User: The target is a 4Fe-4S Wbl-type domain-containing protein from Desulfobacterales.

Target sequence: MTDRKGARPFCFGKLECVFPMGSQGFRETPESCFPCIFRVECLRSAMDQVEGLTVREETVDRAYSCGVIGFWARWSKKKSLRQEMEKRHREKKSKS

Starting nanobody, numbered sequentially: EVQLVESGGGLVQAGGSLRLSCVASGITDDYYVQAWYRQPPGNERDWVATILDDLEVYADSVKGRFTVSRDNAKNTLYLQMNSLEPEDTATYYCWDNLYGIWGQGTLVTVSS

This is the structural model for those sequences.
Amino acid sequence: MTDRKGARPFCFGKLECVFPMGSQGFRETPESCFPCIFRVECLRSAMDQVEGLTVREETVDRAYSCGVIGFWARWSKKKSLRQEMEKRHREKKSKS
Amino acid sequence: EVQLVESGGGLVQAGGSLRLSCVASGITDDYYVQAWYRQPPGNERDWVATILDDLEVYADSVKGRFTVSRDNAKNTLYLQMNSLEPEDTATYYCWDNLYGIWGQGTLVTVSS
């Protein structure tokens, strides 16, 4: 439930809970999330974490297959995302 | 409160073009994921296109013919539809994944 002292749901910020792959070949927020008062914060949290970079990488690959971007743009964008993933993994492990 | 309002639908001949608009009100932050879906008469909604950050992705049935875009200054999502076919006849809906809301829809009818 929702107060400033209450715990967030177990599923909060978890990419596969709030933004799983949908039935039509791209990610969608499930209908079960629509009544949640944390819905907006949850999606932002999930997309801002390292797992959200994976979604962005998926999008780059799909854009390439759609012809929206070329080989070099795809390569450049994936390299940038991969570097950010490694940076965030190092930072996350160093906070024990 | 966030609301989405689609416009630009109508009757068009096969091979023609239309540009749909979806005006969002109440959005004050960065956009995340916005999309177009369509519902053909008597069928379920189908995904058409998504814009995530600055990248566009399309369903195979519309790639090369449709272009999704966004004007952040106007809080408006667009769908440019070219080379329209009768199979594109549907009510088109915009979707904002951050707020989990649909627009009311705009009807596109493509005559042969």
């Amino acid at each position: 439930m929702t107060d400033r002292k209450g715990a967030r749901p177990f599923c909060f910020g978890k990419l596969e809970c709030v933004f799983p792959m949908g039935s039509q070949g791209f990610r969608e927020t499930p209908e079960s999330c629509f009544p949640c008062i944390f819905r907006v914060e949850c999606l932002r949290s999930a997309m801002d974490q390292v797992e959200g970079l994976t979604v962005r990488e998926e999008t780059v690959d799909r854009a390439y297959s759609c012809g929206v971007i070329g080989f070099w743009a795809r390569w450049s964008k994936k390299k940038s995302l991969r570097q950010e993933m490694e940076k965030r993994h190092r930072e996350k492990k160093s906070k024990s | 409160e966030v609301q989405l309002v689609e416009s630009g639908g109508g009757l068009v001949q096969a091979g023609g073009s239309l540009r749909l608009s979806c005006v969002a009100s109440g959005i004050t932050d960065d956009y995340y994921v916005q999309a177009w879906y369509r519902q053909p008469p008597g069928n379920e909604r189908d995904w058409v296109a998504t814009i995530l950050d600055d990248l566009e992705v399309y369903a195979d049935s519309v790639k090369g013919r449709f272009t999704v875009s966004r004007d952040n200054a106007k809080n408006t999502l667009y769908l440019q539809m070219n080379s329209l076919e009768p199979e594109d006849t549907a009510t088109y809906y915009c979707w904002d994944n951050l707020y989990g809301i649909w627009g009311q829809g705009t009807l596109v009818t493509v005559s042969s």

All structures and binding changes here are computed, and none is confirmed by measurement.

Does Gly100Met reduce predicted binding to the target?

Reply: No, it increases it. Gly100 in CDR3 only grazes the target's Phe34 and Arg39, whereas methionine packs against both, plus Thr29 and Cys33. Filling that space probably outweighs the hydrogen bonds lost to target Glu28 and the Thr29 backbone. This design becomes the template, the best so far, on which further mutations are made.

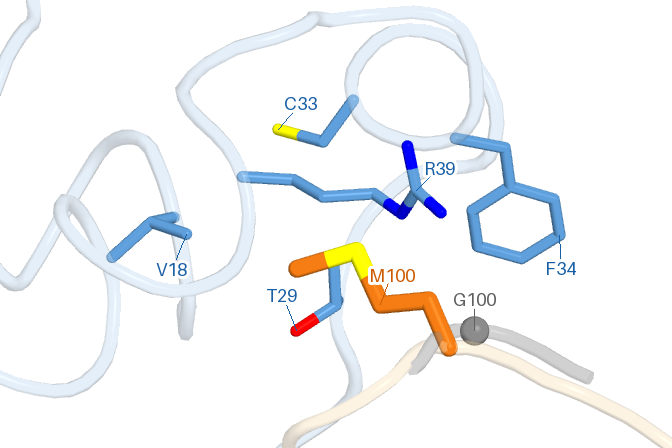
Gly100Met beside Thr29, Cys33, Phe34 and Arg39, with the old side chain gray, the new one orange and target residues blue. In every panel, a dashed line is a polar contact in that particular model; a bond that most other predictions lack is treated as absent in the text.

User: Would you expect Leu55Val+Tyr58Met+Leu98Met to loosen the binder's hold?

Reply: No, the predicted hold tightens. In CDR2, Val55 keeps target Thr59 and Val60, while Met58 retains the backbone hydrogen bond to Arg62 but leaves Cys66 and Val68. Met98 in CDR3 keeps target Leu43 and Arg44, giving up Val40. The gain may lie elsewhere, as binder Leu52 reaches Met47 and binder Asp60 forms a salt bridge with Arg62. All three mutations enter the template, with no separate credit.

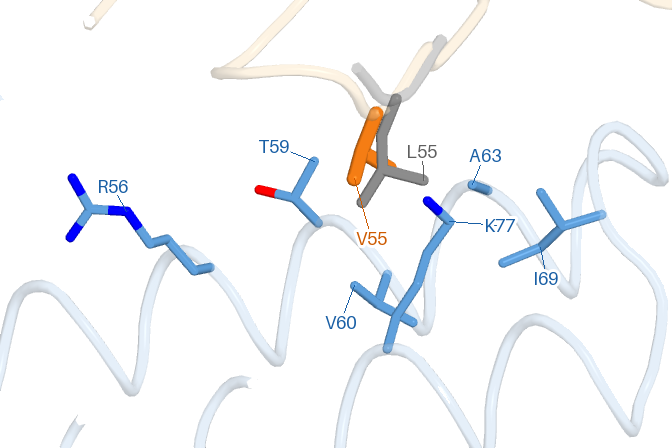
Leu55Val near target Thr59, Val60 and Lys77.

User: Tell me what Glu56Thr+Trp95Leu+Tyr99Asn does to affinity.

Reply: It raises predicted affinity, and this becomes the template. Position 56 in CDR2 remains marginal to the interface. In CDR3, Leu95 packs against target Phe34 as tryptophan does, and Asn99 only brushes Val40, where tyrosine packs. Binder Tyr37 regains its hydrogen bond to Glu28, and Asn97 settles against target Thr29. Smaller side chains may let the loop seat better.

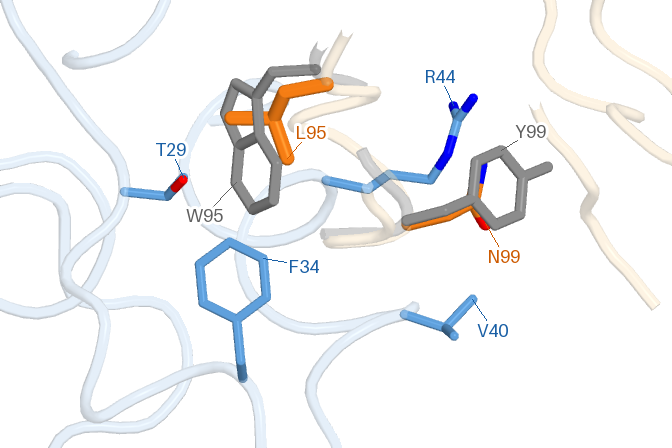
Tyr99Asn and Trp95Leu near target Phe34 and Val40.

User: Is Thr50Phe+Ala59Asn+Met100Trp a stronger binder than the template, or a weaker one?

Reply: A much weaker one, by prediction. Phe50 in CDR2 adds target Phe19 and Thr59 to threonine's contact with Phe26, while Asn59 loses alanine's faint contacts. Trp100 misses target Cys33 and Arg39, and binder Met58 loses its backbone bond to Arg62. The rigid rings may fit poorly, though no single mutation can be blamed.

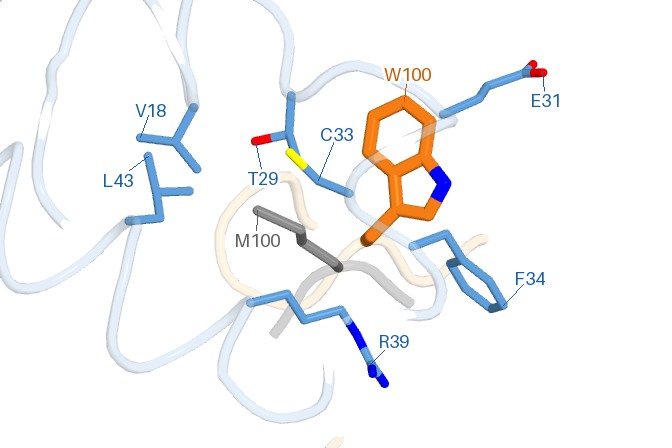
Met100Trp among target Thr29, Cys33, Phe34 and Arg39.

User: Compared with the template, does Val33Tyr+Met58Tyr improve binding?

Reply: No, predicted binding declines sharply. Val33 in CDR1 touches target Phe19, and tyrosine extends to Met47 and Val55. Tyr58 exchanges the backbone bond to target Arg62 for packing on Val68. Binder Tyr31 and Tyr37 lose their hydrogen bonds to Asp48 and Glu28, suggesting that the added bulk displaces neighbors.

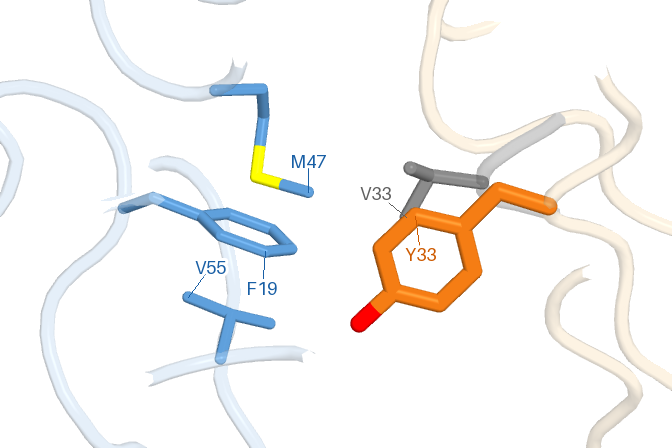
Val33Tyr beside target Phe19, Met47 and Val55.

User: Is Met100Leu going to bind the target worse?

Reply: Yes, the prediction is worse. Leucine touches the same target residues, Thr29, Cys33, Phe34 and Arg39, but binder Tyr31 leaves Met47 and Asp48, and Asn97 stops packing on Thr29. Methionine's flexible, unbranched chain probably fits in a way that branched leucine cannot copy.

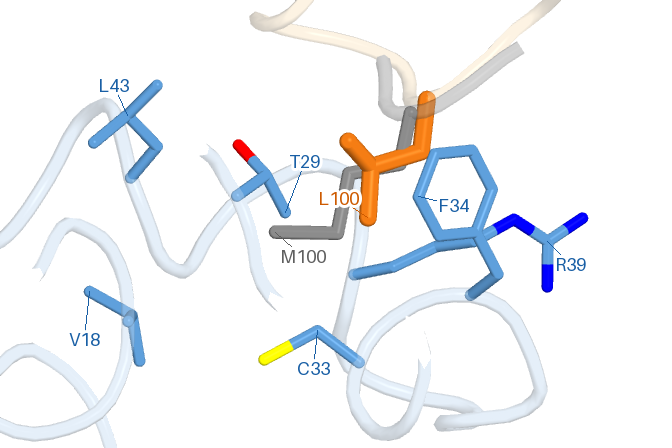
Met100Leu against target Thr29, Cys33, Phe34 and Arg39.

User: Does Leu52Arg+Val55Ala reduce binding?

Reply: Yes, predicted binding falls steeply. In the template, Leu52 lies against target Met47, Arg56 and Thr59, and binder Val55 against Thr59, Val60 and Lys77. The variant cannot be placed reliably, so its contacts are unknown. Plausibly, arginine brings positive charge too near target Arg56 while alanine removes nonpolar packing.

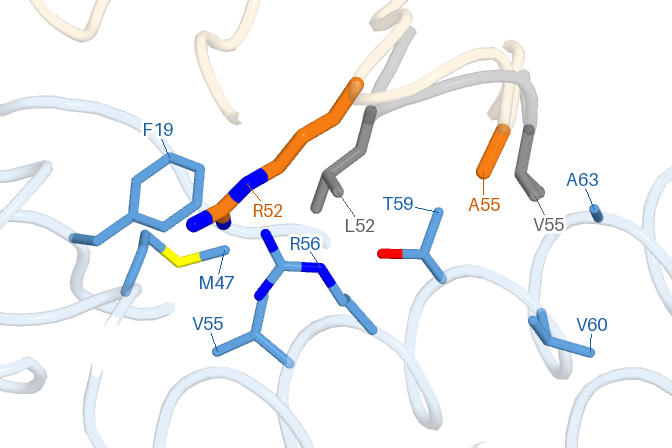
Leu52Arg+Val55Ala laid onto the template's pose, near target Met47, Arg56, Thr59 and Val60.

User: Would you expect Tyr31Leu+Leu52Asp to loosen the hold?

Reply: Yes, it loosens greatly in the prediction. Tyr31 in CDR1 packs on target Arg44 and Met47 and hydrogen-bonds to Asp48, whereas leucine makes no lasting contact. Asp52 leaves Met47 and pairs with target Arg56, but binder Asp53 loses its own salt bridge there. The likely result is less packing with no net gain in charge pairing.

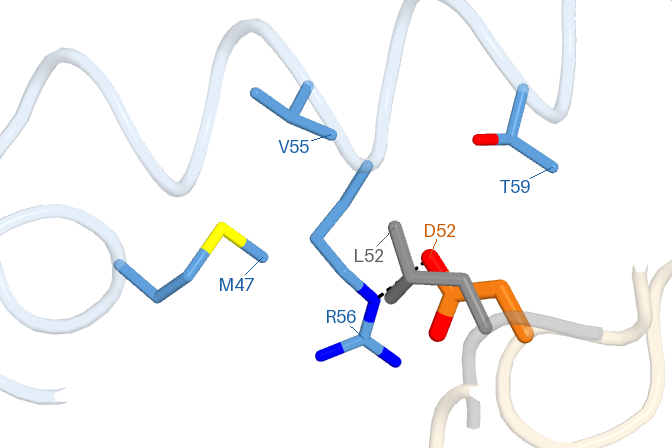
Leu52Asp near target Met47, Arg56 and Thr59.

User: What does Tyr31Phe+Leu95Ile do to affinity?

Reply: It lowers predicted affinity. Lacking the hydroxyl, Phe31 loses the bond to target Asp48, and it shifts from Arg44 toward Arg56 while keeping Met47. Ile95 still meets target Phe34, but branches closer to the backbone than leucine. Either change could be responsible.

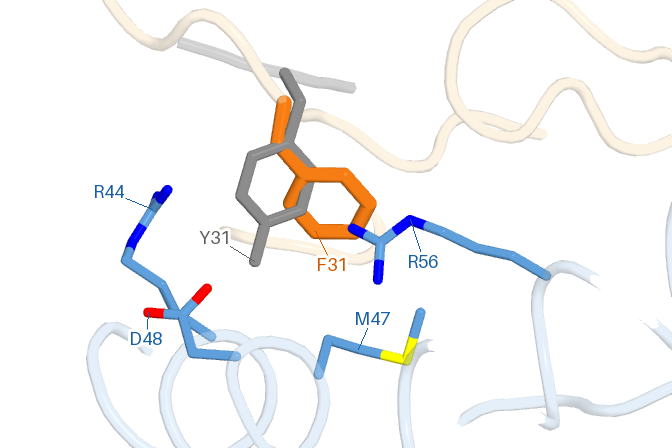
Tyr31Phe among target Arg44, Met47, Asp48 and Arg56.

User: Which better describes Val57Trp, a stronger binder or a weaker one?

Reply: A far weaker one, as modelled. Val57 in CDR2 sits among target Phe26, Thr59, Arg62 and Ala63. Tryptophan loses Ala63, and the binder's framework Trp47 gives up its backbone bond to Gln24 and its packing on Arg62. The site appears too tight for so large a ring.

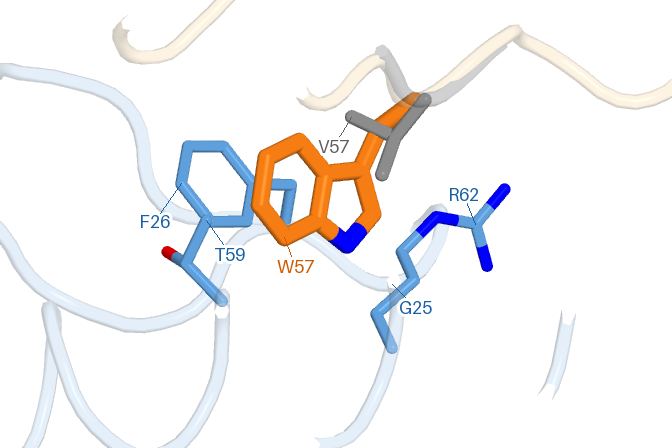
Val57Trp near target Phe26, Thr59 and Arg62, with the old binder laid onto the new pose.

User: Does Tyr31Lys+Asn99Tyr improve on the template?

Reply: No, predicted binding is on a par, so the template stays. Lys31 only skims target Asp48, giving up tyrosine's packing and hydrogen bond. Tyr99 packs on target Val40 and makes a backbone bond to Arg39. The changes may cancel, or neither position may matter much.

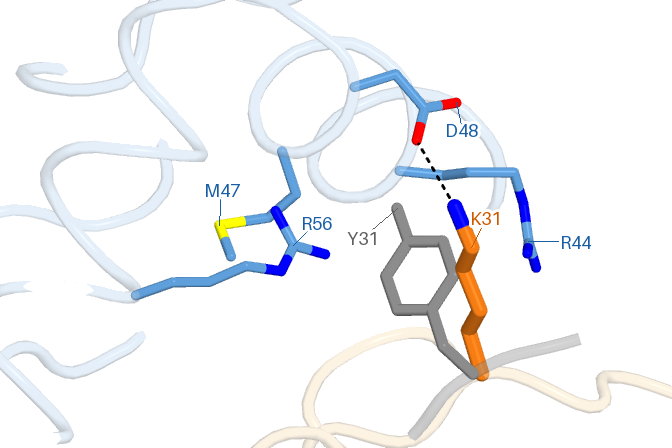
Tyr31Lys near target Arg44, Met47 and Asp48.

User: Will Tyr31Glu+Asp53Tyr bind worse?

Reply: No, about equally in the prediction, and the template is kept. Glu31 has no stable target contact, and Tyr53 in CDR2 replaces the salt bridge to target Arg56 with packing. Binder Asp29 loses its bridge to Arg44, while Met98 gains a backbone bond there. Neither Tyr31 nor the Asp53 charge seems essential.

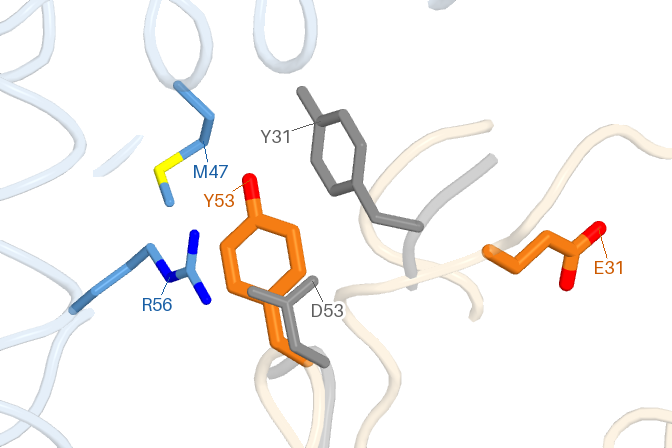
Tyr31Glu+Asp53Tyr near target Met47 and Arg56, with the old binder laid onto the new pose.

User: Does Val57Ile reduce binding?

Reply: Yes, it is predicted to. Isoleucine retains target Phe26, Thr59, Arg62 and Ala63, and binder Met58 even gains Cys66 and Val68, so the contacts don't explain the decline. Taken with tryptophan, it suggests that position 57 has no room for anything beyond valine.

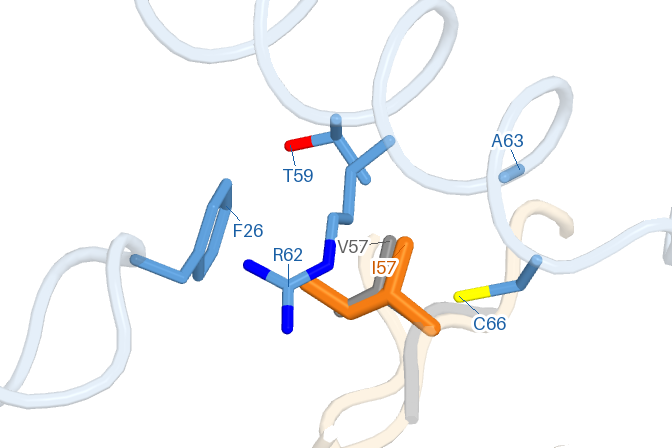
Val57Ile among target Phe26, Thr59, Arg62 and Ala63.

User: Would you expect Asp30Phe+Asp54Gly+Leu95Ser to loosen the hold?

Reply: Yes, the modelled hold loosens. Asp30 in CDR1 and Asp54 in CDR2 form salt bridges with target Arg44 and Lys77, which phenylalanine and glycine cannot do. Small, polar Ser95 also loses target Phe34. Each mutation removes an interaction, so their shares are unclear.

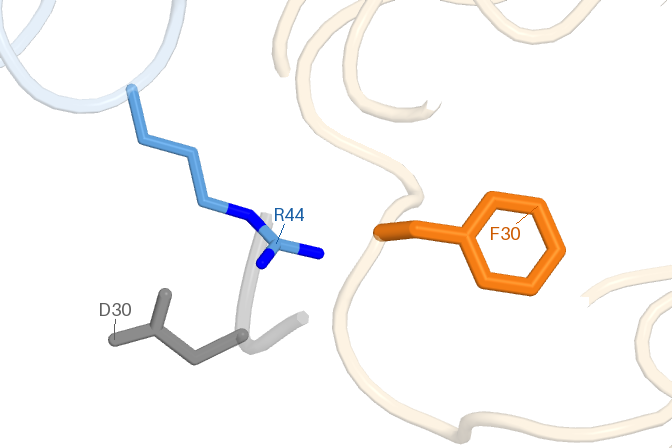
Asp30Phe beside target Arg44, with the old binder laid onto the new pose.

User: Tell me what Leu52His does to affinity.

Reply: It lowers computed affinity. Histidine keeps target Arg56 but loses Met47 and Thr59, and binder Tyr31 also comes off Met47. This lone mutation suggests that the site prefers a nonpolar side chain, consistent with the designs carrying arginine or aspartate there.

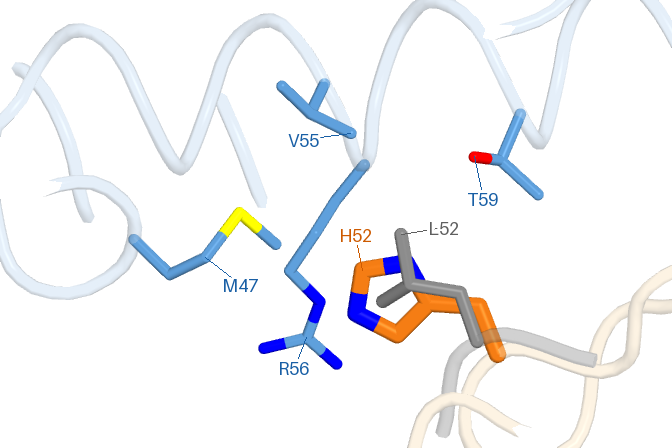
Leu52His near target Met47, Arg56 and Thr59.

User: Is Val33Tyr+Asn99Tyr stronger or weaker than the template?

Reply: Much weaker, by prediction. Tyr99 packs on target Val40, and Tyr33 again reaches past Phe19 to Met47 and Val55, while binder Tyr31 and Tyr37 again lose their hydrogen bonds. Tyr99 is tolerated alongside Lys31, and both Tyr33 designs fare badly, making Tyr33 the likelier cause.

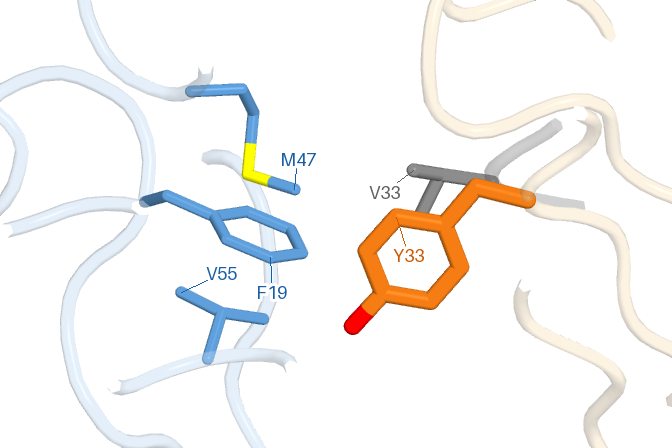
Val33Tyr with target Phe19, Met47 and Val55.

User: Does Thr50Ser+Leu95Phe+Ile101Trp improve binding?

Reply: No, predicted binding declines. Ser50 still touches target Phe26, and Trp101 in CDR3 loses isoleucine's faint contact with Phe34. Phe95 keeps Phe34 and adds target Thr29, but binder Asn97 and Tyr37 stop packing on Thr29 and Glu28. The ring may crowd them, although its effect is not isolated.

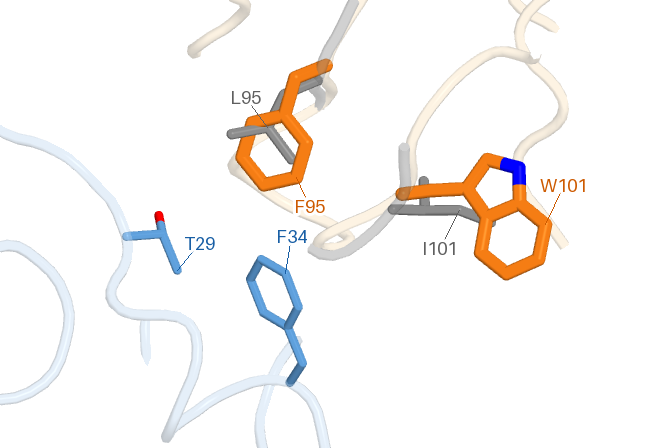
Leu95Phe and Ile101Trp near target Thr29 and Phe34.

User: Is Val57Ile+Ala59Val+Met100His going to bind worse?

Reply: Yes, far worse in the prediction. Ile57 keeps valine's contacts, Val59 remains peripheral, and His100 adds target Leu43 to methionine's partners. However, binder Asp60 loses its salt bridge to Arg62. Ile57 is already unfavorable alone, and a rigid, polar histidine in methionine's place may add to the cost.

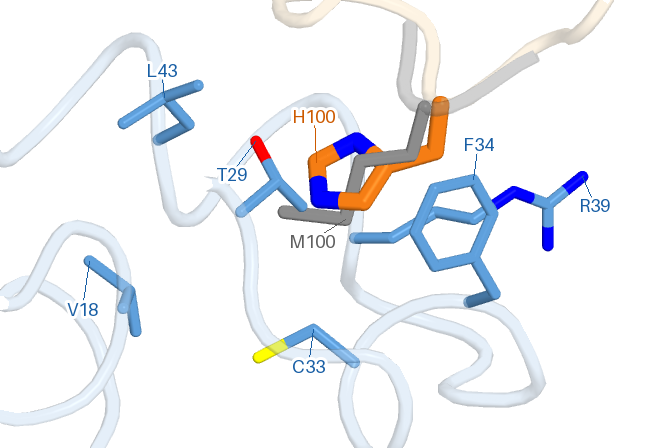
Met100His among target Thr29, Cys33, Phe34, Arg39 and Leu43.

User: Does Val33Leu+Val57Ala reduce binding?

Reply: No, it increases predicted binding, and both mutations are kept. Leu33 stays on target Phe19 without tyrosine's reach to Met47 and Val55. Ala57 keeps target Phe26 and Arg62 but releases Thr59 and Ala63. Binder Met58 and Lys63 now meet Cys66, though Tyr31 loses its bond to Asp48. Relief of crowding at 57 would fit the results for larger residues, but Leu33 may contribute too.

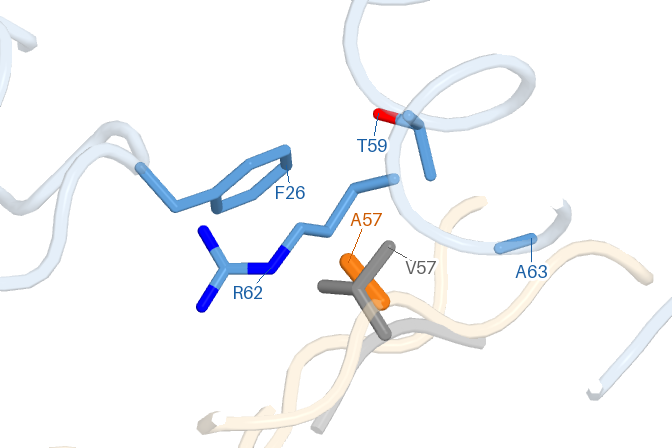
Val57Ala near target Phe26, Thr59, Arg62 and Ala63.

User: Which design is best overall, and what does this target want?

Reply: That last design, which has a confidently modelled interface and is predicted to bind far better than the starting nanobody. It carries Val33Leu+Leu55Val+Glu56Thr+Val57Ala+Tyr58Met+Trp95Leu+Leu98Met+Tyr99Asn+Gly100Met.

Final sequence: EVQLVESGGGLVQAGGSLRLSCVASGITDDYYLQAWYRQPPGNERDWVATILDDVTAMADSVKGRFTVSRDNAKNTLYLQMNSLEPEDTATYYCLDNMNMIWGQGTLVTVSS

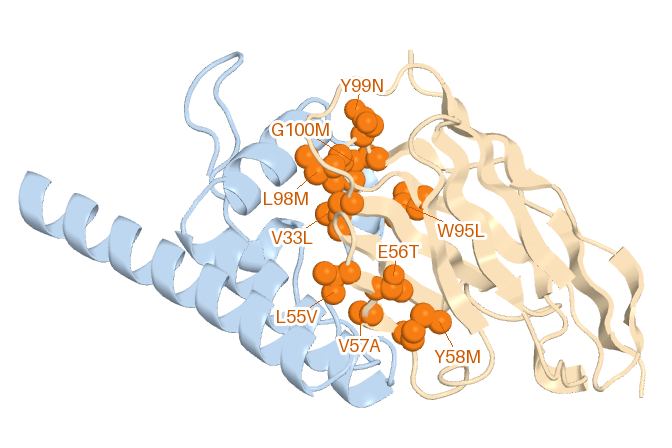
The final complex, with the target pale blue, the binder pale orange and side chains that differ from the start as orange spheres.

The predictions favor nonpolar side chains of carefully matched size. The clearest preferences are flexible methionine at binder position 100, against target Thr29, Phe34 and Arg39; leucine at 52, against Met47 and Arg56; and a small residue at 57, against Phe26 and Arg62. With less direct evidence, they favor leucine at 33 for target Phe19 and at 95 for Phe34, with valine at 55 and methionine at 58 and 98.

Around this packing, binder Asp29, Asp53, Asp54 and Asp60 pair with target Arg44, Arg56, Lys77 and Arg62, while framework Tyr37 and Trp47 hold Glu28 and Gln24. Binder positions 31, 53 and 99 appear more forgiving.

The predictions argue against charged or polar residues at 52, anything larger than valine at 57, tyrosine at 33, and branched or ring-shaped replacements for Met100. A side chain that reaches more of the target seems to help only if it leaves its neighbors well seated.